# Reshaping a minibinder against a DUF309 protein

A tryptophan lay on one flank of the binding site of a DUF309 domain-containing protein from Bacillales, among helices bearing tyrosines, histidines and charged side chains. The binder was a 71-residue miniprotein. All structures and binding effects were predicted by computer, not measured.

Target sequence: MGHSPSGYPPLYVDFLYYFNVKQDYYECHEVLEELWLEEGRERFYQGLLQVAVGLYHFQNGNVGGALKMMRGALDKLSNYPDPVWMGIDLCQVKRRTKEYLEKLEQFQAKPFSFYAFEIQVTDEELRKRVEQRGR

Starting binder: MTSKEIFDRAFDLINEFEEGGEEAVENAPLSIEEIEGIISYLEIVYDVEEDNDSEYEDVREVLKVLKRRRQ

The two are predicted to dock like this:
Amino acid sequence: MGHSPSGYPPLYVDFLYYFNVKQDYYECHEVLEELWLEEGRERFYQGLLQVAVGLYHFQNGNVGGALKMMRGALDKLSNYPDPVWMGIDLCQVKRRTKEYLEKLEQFQAKPFSFYAFEIQVTDEELRKRVEQRGR
Amino acid sequence: MTSKEIFDRAFDLINEFEEGGEEAVENAPLSIEEIEGIISYLEIVYDVEEDNDSEYEDVREVLKVLKRRRQ
């Protein structure tokens, strides 16, 4: 998997819009599920799906579900070693997810409140498409 | 039931299994359409066919019961 000659899939742009701009993790799940199926069940998309669903679970008070999702996400994303992948800072995504996982593992001893994080979009064309999606 | 409600229900059912075992899933008041939707979401989100991780054993057990009920 990599860049196609025609650019990024529209559903991938939709995912970044919902994740970064709307913080709508349910919609992230919807678009990534479709993208994952369309792209041959590529583990990258399922890994991102699990990050979003993990945030959704925690936002709704389901610590156990968030924990399971963050673990699965890191497992899947570990198959993609490049620090920048598919136009985003994947290293940053993995780091934020690992920070979340570590806090969730200690939740009973050290409860904490939901916080969002933004996926850093490194590709300028992708960033512009995500910004334009909101218009 | 909307797609979002089925999505939320799927994850609640995992918690119910952890607290009440197979019986909680067996007795959950779900229609056949709801069971089908929950199976679909759990199989996609948890990747249970591709992931042999013991942490997903609860999810696999829930799916087993639901598939039996779907009969």

The binder met the target through its first helix, its third helix and the loop after that. Each mutant was made from, and compared with, the best design so far, called the working design. Substituted residues belong to the binder, and the residues they touched belong to the target.

## The third helix and the following loop

The first mutant had leucine in place of both Ile44 and Val45. Ile44 had rested against Glu33 and Trp36, and Val45 against Leu49 and Met69. The modelled complex appeared as stable as the starting one, which was retained. Leu44 added Leu49, while Leu45 traded it for Val53. Both backbone hydrogen bonds, to Gln46 and Gln50, survived, so similar hydrocarbon side chains seemed to serve equally well.

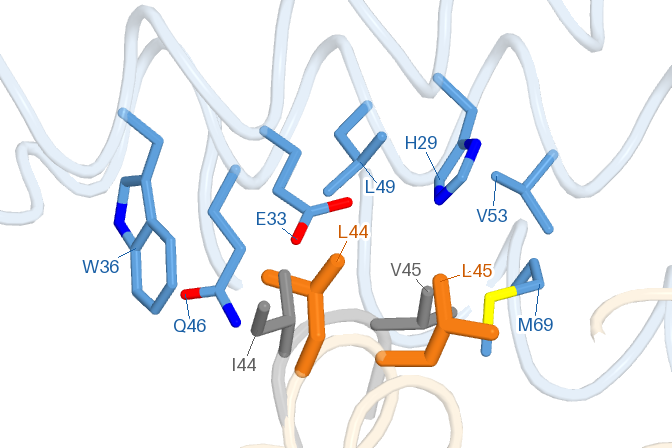
Leucines at 44 and 45 near target Trp36, Leu49 and Met69, with old side chains gray, new ones orange and target residues blue. Only one of the repeated predictions is pictured each time, with dashes for its possible hydrogen bonds; only those that persist from model to model count as bonds in the text.

Next came valine in place of Asp51, a loop residue with no steady target contact. This binder was expected to bind about as avidly as the working design and was not kept. Valine found no lasting partner either.

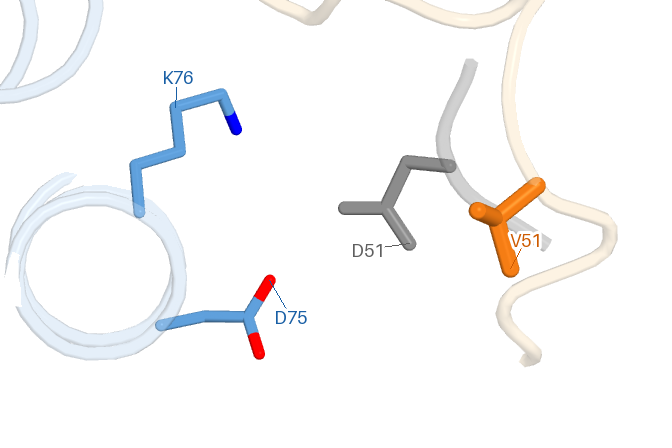
Valine in place of Asp51, with target Asp75 and Lys76.

Glutamate in place of Asp8 was paired with asparagine in place of Tyr46. Asp8, on the first helix, had hydrogen-bonded to target Tyr56, and Tyr46 had lain against Lys68 and Met69. The mutant was a weaker predicted hit. It could not be placed reliably on the target, so its contacts offered no explanation.

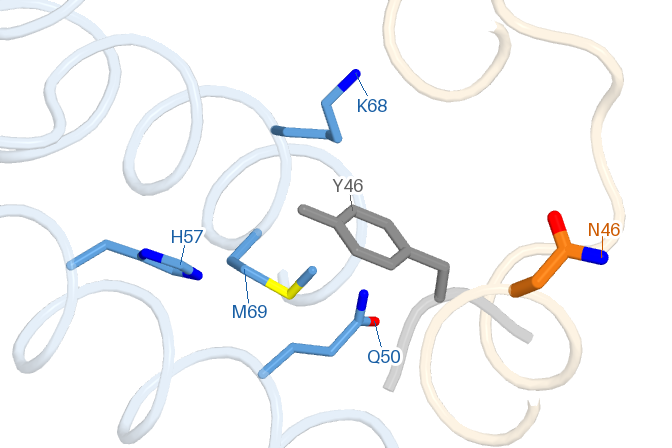
Asparagine in place of Tyr46, with target Lys68 and Met69.

Isoleucine then went in place of both Asp47 and Glu55 in the loop. Asp47 had touched Gln46 and Lys76, while Glu55 had a salt bridge to Arg71 and a backbone hydrogen bond to Lys68. Predicted binding was diminished. Ile47 only grazed Gln46, and Ile55 lay against Lys68 and Arg71 without either bond. Two greasy side chains probably suited this basic surface poorly.

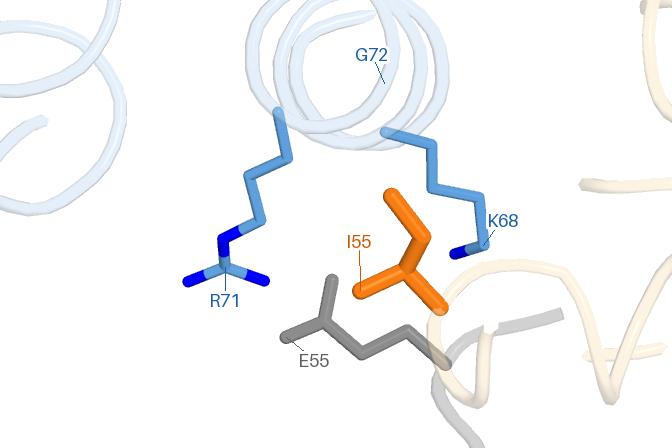
Isoleucine in place of Glu55, with target Lys68 and Arg71.

## The first and third helices

One mutant combined leucine in place of Phe11, which had contacted Val53 and His57, with glutamine in place of Glu18, which had a salt bridge to Lys68. I called the pair a loser for predicted binding. Leu11 kept His57 but swapped Val53 for target Tyr56, and Gln18 hardly reached Lys68. Their separate effects could not be told apart.

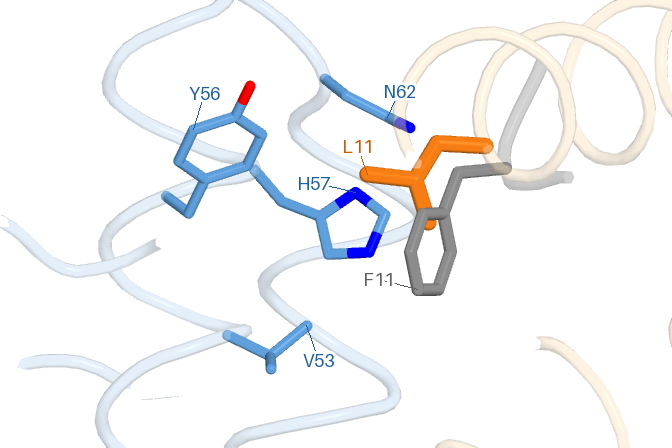
Leucine in place of Phe11, with target Val53, Tyr56 and His57.

Histidine was tried in place of Ile44, the residue against Glu33 and Trp36. The computed complex appeared less stable than the working design's. His44 touched only Leu37, and the backbone hydrogen bond to Gln46 was gone. A rigid, polar ring apparently fitted beside Trp36 less well than an aliphatic chain.

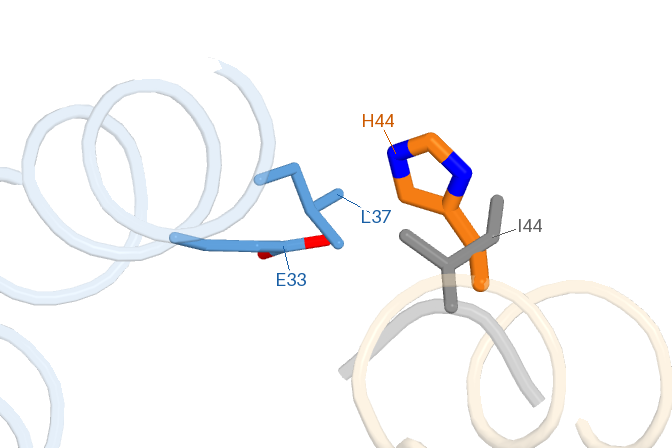
Histidine in place of Ile44, with target Glu33 and Leu37 and the old binder laid onto the new pose.

Isoleucine went in place of Phe7, whose ring had sat among Tyr26, His29, Val53 and Tyr56. This binder was predicted to bind less avidly. Ile7 reached only Tyr26 and His29, suggesting that a broad ring was needed to span this largely aromatic patch.

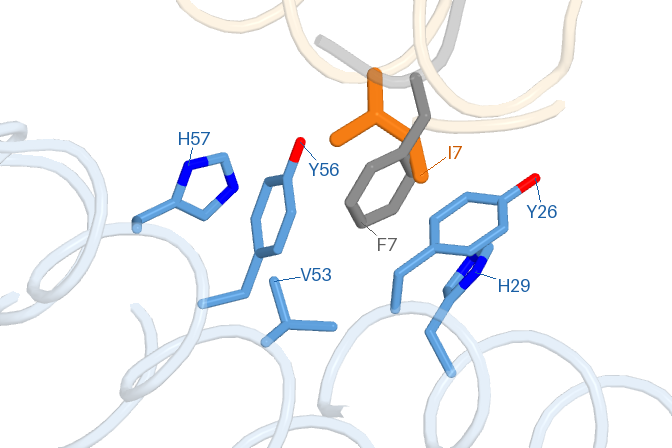
Isoleucine in place of Phe7, with target Tyr26, His29, Val53 and Tyr56.

Glutamine was put in place of Tyr41, which had leaned on His29 from the third helix. This was a stronger predicted hit and became the working design. Gln41 hydrogen-bonded to both His29 and Glu33. An amide can donate and accept hydrogen bonds, which probably suited these polar neighbours better than a bulky ring.

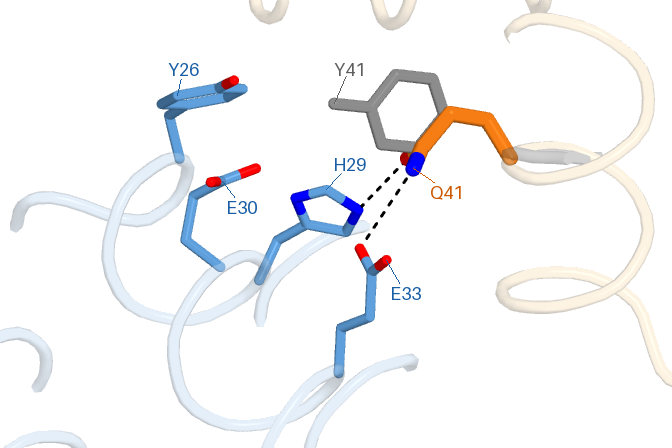
Glutamine in place of Tyr41, with target His29 and Glu33.

## Around the target's tyrosines and acidic patch

Phenylalanine went in place of Lys4, which had lain along target Tyr26 and Tyr56, with a backbone hydrogen bond to Tyr26. Modelled binding was diminished. Phe4 kept all these contacts, so they did not explain the result, though the lost positive charge may have mattered.

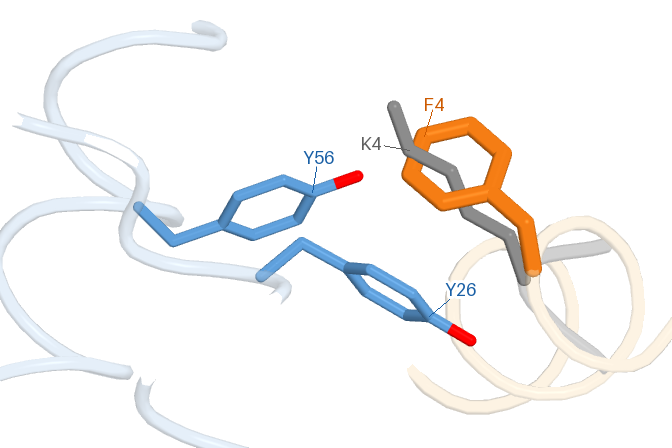
Phenylalanine in place of Lys4, with target Tyr26 and Tyr56.

Isoleucine in place of Phe11 came with serine in place of Glu55. The old residues had touched Val53 and His57, and Lys68 and Arg71, respectively. I judged the pair neutral for predicted binding, and the working design stood. Ile11 held only His57, and Ser55 merely brushed its neighbours. Neither the ring at 11 nor the salt bridge to Arg71 seemed indispensable.

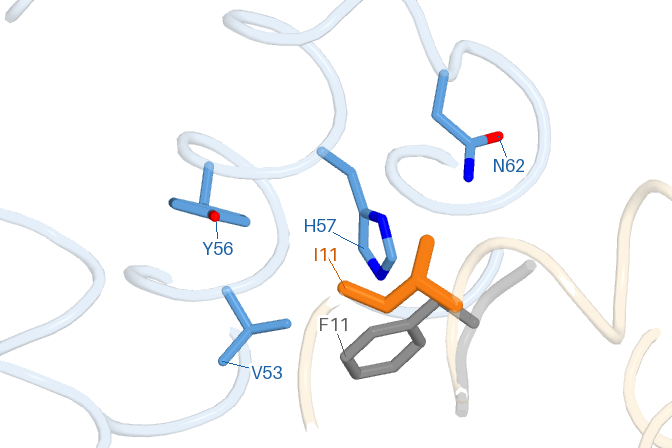
Isoleucine in place of Phe11, with target Val53 and His57.

The next mutant carried glutamate in place of Lys4, by the two tyrosines, and leucine in place of Ile44, by Glu33 and Trp36. Its modelled complex appeared less stable. Glu4 hydrogen-bonded to target Tyr56 instead of lying against it, and Leu44 stayed on Glu33 and Trp36 but lacked the backbone bond to Gln46. Leu44 had been tolerated earlier, so suspicion fell on the charge reversal, without proof.

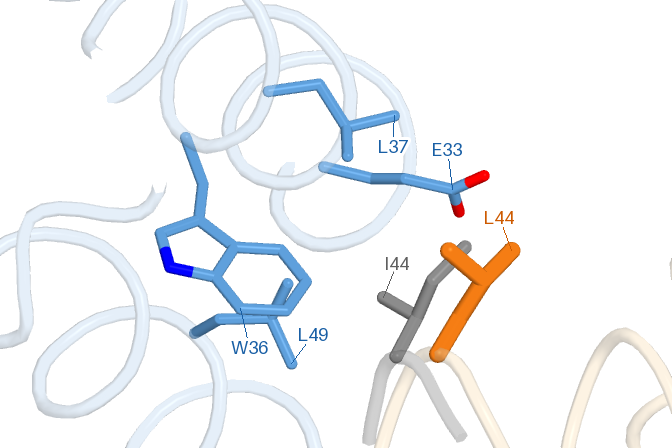
Leucine in place of Ile44, with target Glu33 and Trp36.

Arginine went in place of Ser3, which had scarcely met Tyr26, and serine in place of Asp53, a loop residue without a steady partner. The binder was expected to bind more avidly, and both substitutions were carried forward. Arg3 formed a salt bridge with Glu30, while Ser53 made no lasting contact. The new charge pair was the likelier cause, though neither change was tested alone.

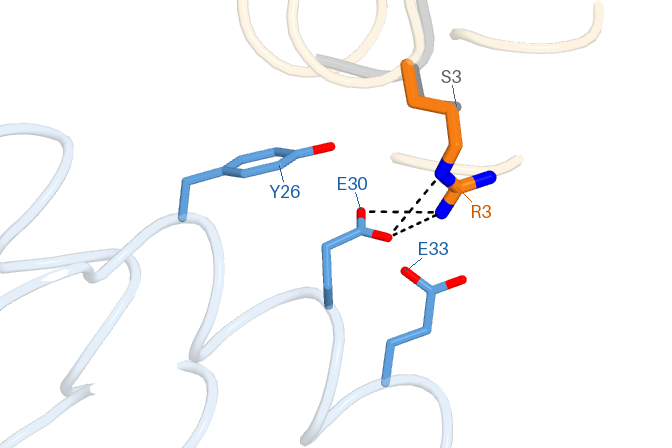
Arginine in place of Ser3, with target Tyr26, Glu30 and Glu33.

## The charged flanks and the rim

Methionine in place of Glu18 accompanied valine in place of the binder's own Tyr56. Glu18 had paired with Lys68, and this loop tyrosine had rested on Lys68 and hydrogen-bonded to Gln50. The mutant was a weaker predicted hit. Neither new residue held on to the target, and salt bridges gained elsewhere evidently did not compensate.

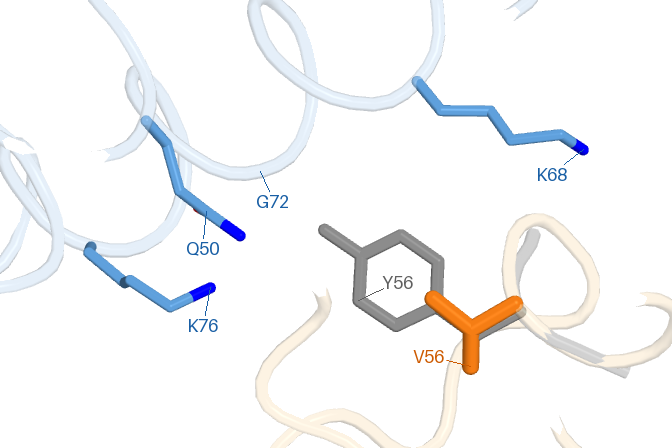
Valine in place of binder Tyr56, with target Gln50 and Lys68.

Glutamine in place of Glu18, the partner of Lys68, was tried again, now with lysine in place of Ile44, beside Glu33 and Trp36. Predicted binding was enhanced, and this became the working design. Gln18 gave up the salt bridge. Lys44 kept the isoleucine's contacts and added a salt bridge to Glu33. Lysine plausibly offered a hydrocarbon stem for the tryptophan and a charged tip for the glutamate, though its effect was not isolated.

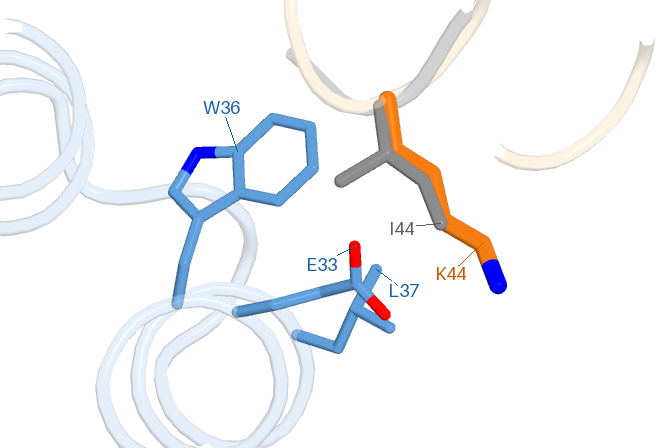
Lysine in place of Ile44, with target Glu33 and Trp36.

Tyrosine returned in place of Gln41, then hydrogen-bonded to His29, alongside serine in place of binder Tyr56, which lay on Lys68. I rated the pair a heavy loser for predicted binding. Tyr41 only skimmed His29, Ser56 had no steady contact, and the binder's Lys44 lost Trp36 and Gln46. Undoing an earlier gain probably contributed, as may removing the loop's ring.

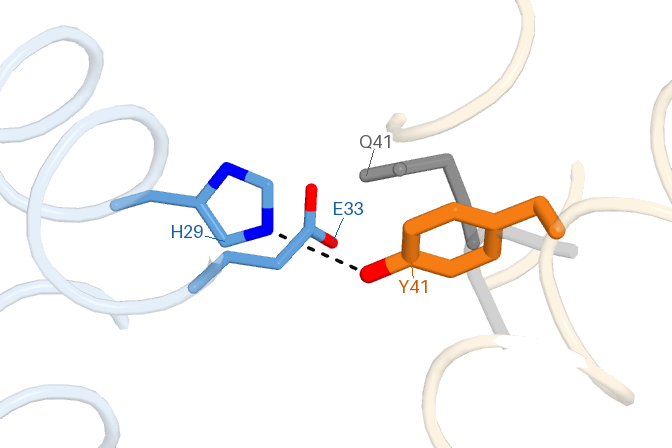
Tyrosine in place of Gln41, with target His29 and Glu33.

Phenylalanine in place of Asp8 was combined with glutamate in place of Asp51. Asp8 had hydrogen-bonded to target Tyr56, and Asp51 by now had a salt bridge to Lys76. The computed complex appeared far less stable. Phe8 lay against Asn60 and Asn62 instead, and Glu51 paired with Arg43 but sat near the like-charged Asp75. Binder Lys4 and Asp47 also lost contacts, suggesting a wider disturbance of the fit.

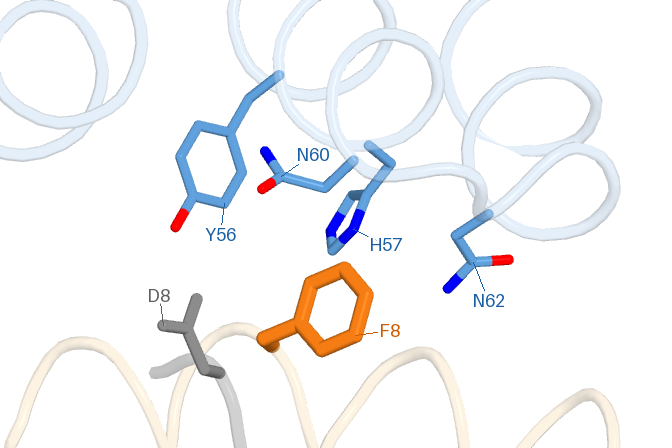
Phenylalanine in place of Asp8, with target Tyr56, Asn60 and Asn62.

## What the target wanted

The best design carried Arg3, Gln18, Gln41, Lys44 and Ser53, and was predicted to bind far better than the start.

Final binder: MTRKEIFDRAFDLINEFQEGGEEAVENAPLSIEEIEGIISQLEKVYDVEEDNSSEYEDVREVLKVLKRRRQ

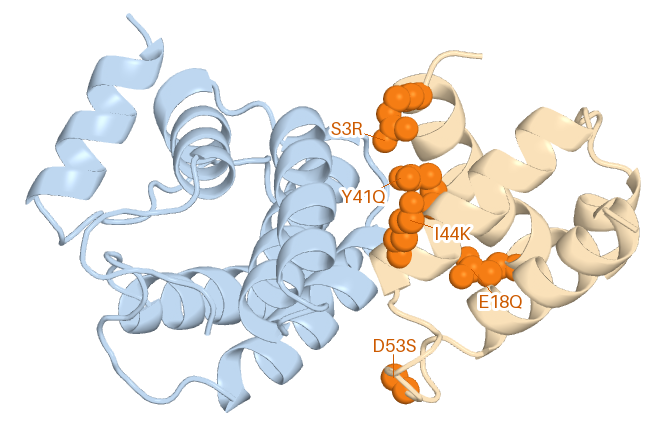
The final complex, with the target pale blue, the binder pale orange and side chains that differ from the start as orange spheres.

The predictions favored an aromatic ring at binder position 7 and lysine at 4 against the target's tyrosines. Toward target His29, Glu30 and Glu33, they favored a hydrogen-bonding amide at 41 and long, positive side chains at 3 and 44. An aliphatic residue at 45 lay on Met69 and bonded to Gln50 through its backbone. Binder Asp8, Tyr46, Asp47 and Tyr56 seemed worth keeping, although each was changed only in pairs. Positions 11, 18 and 55 allowed some variation.

The predictions argued against isoleucine at 7, histidine at 44, an aromatic or acidic residue at 4, and replacing the acids at both 47 and 55 with hydrophobic side chains.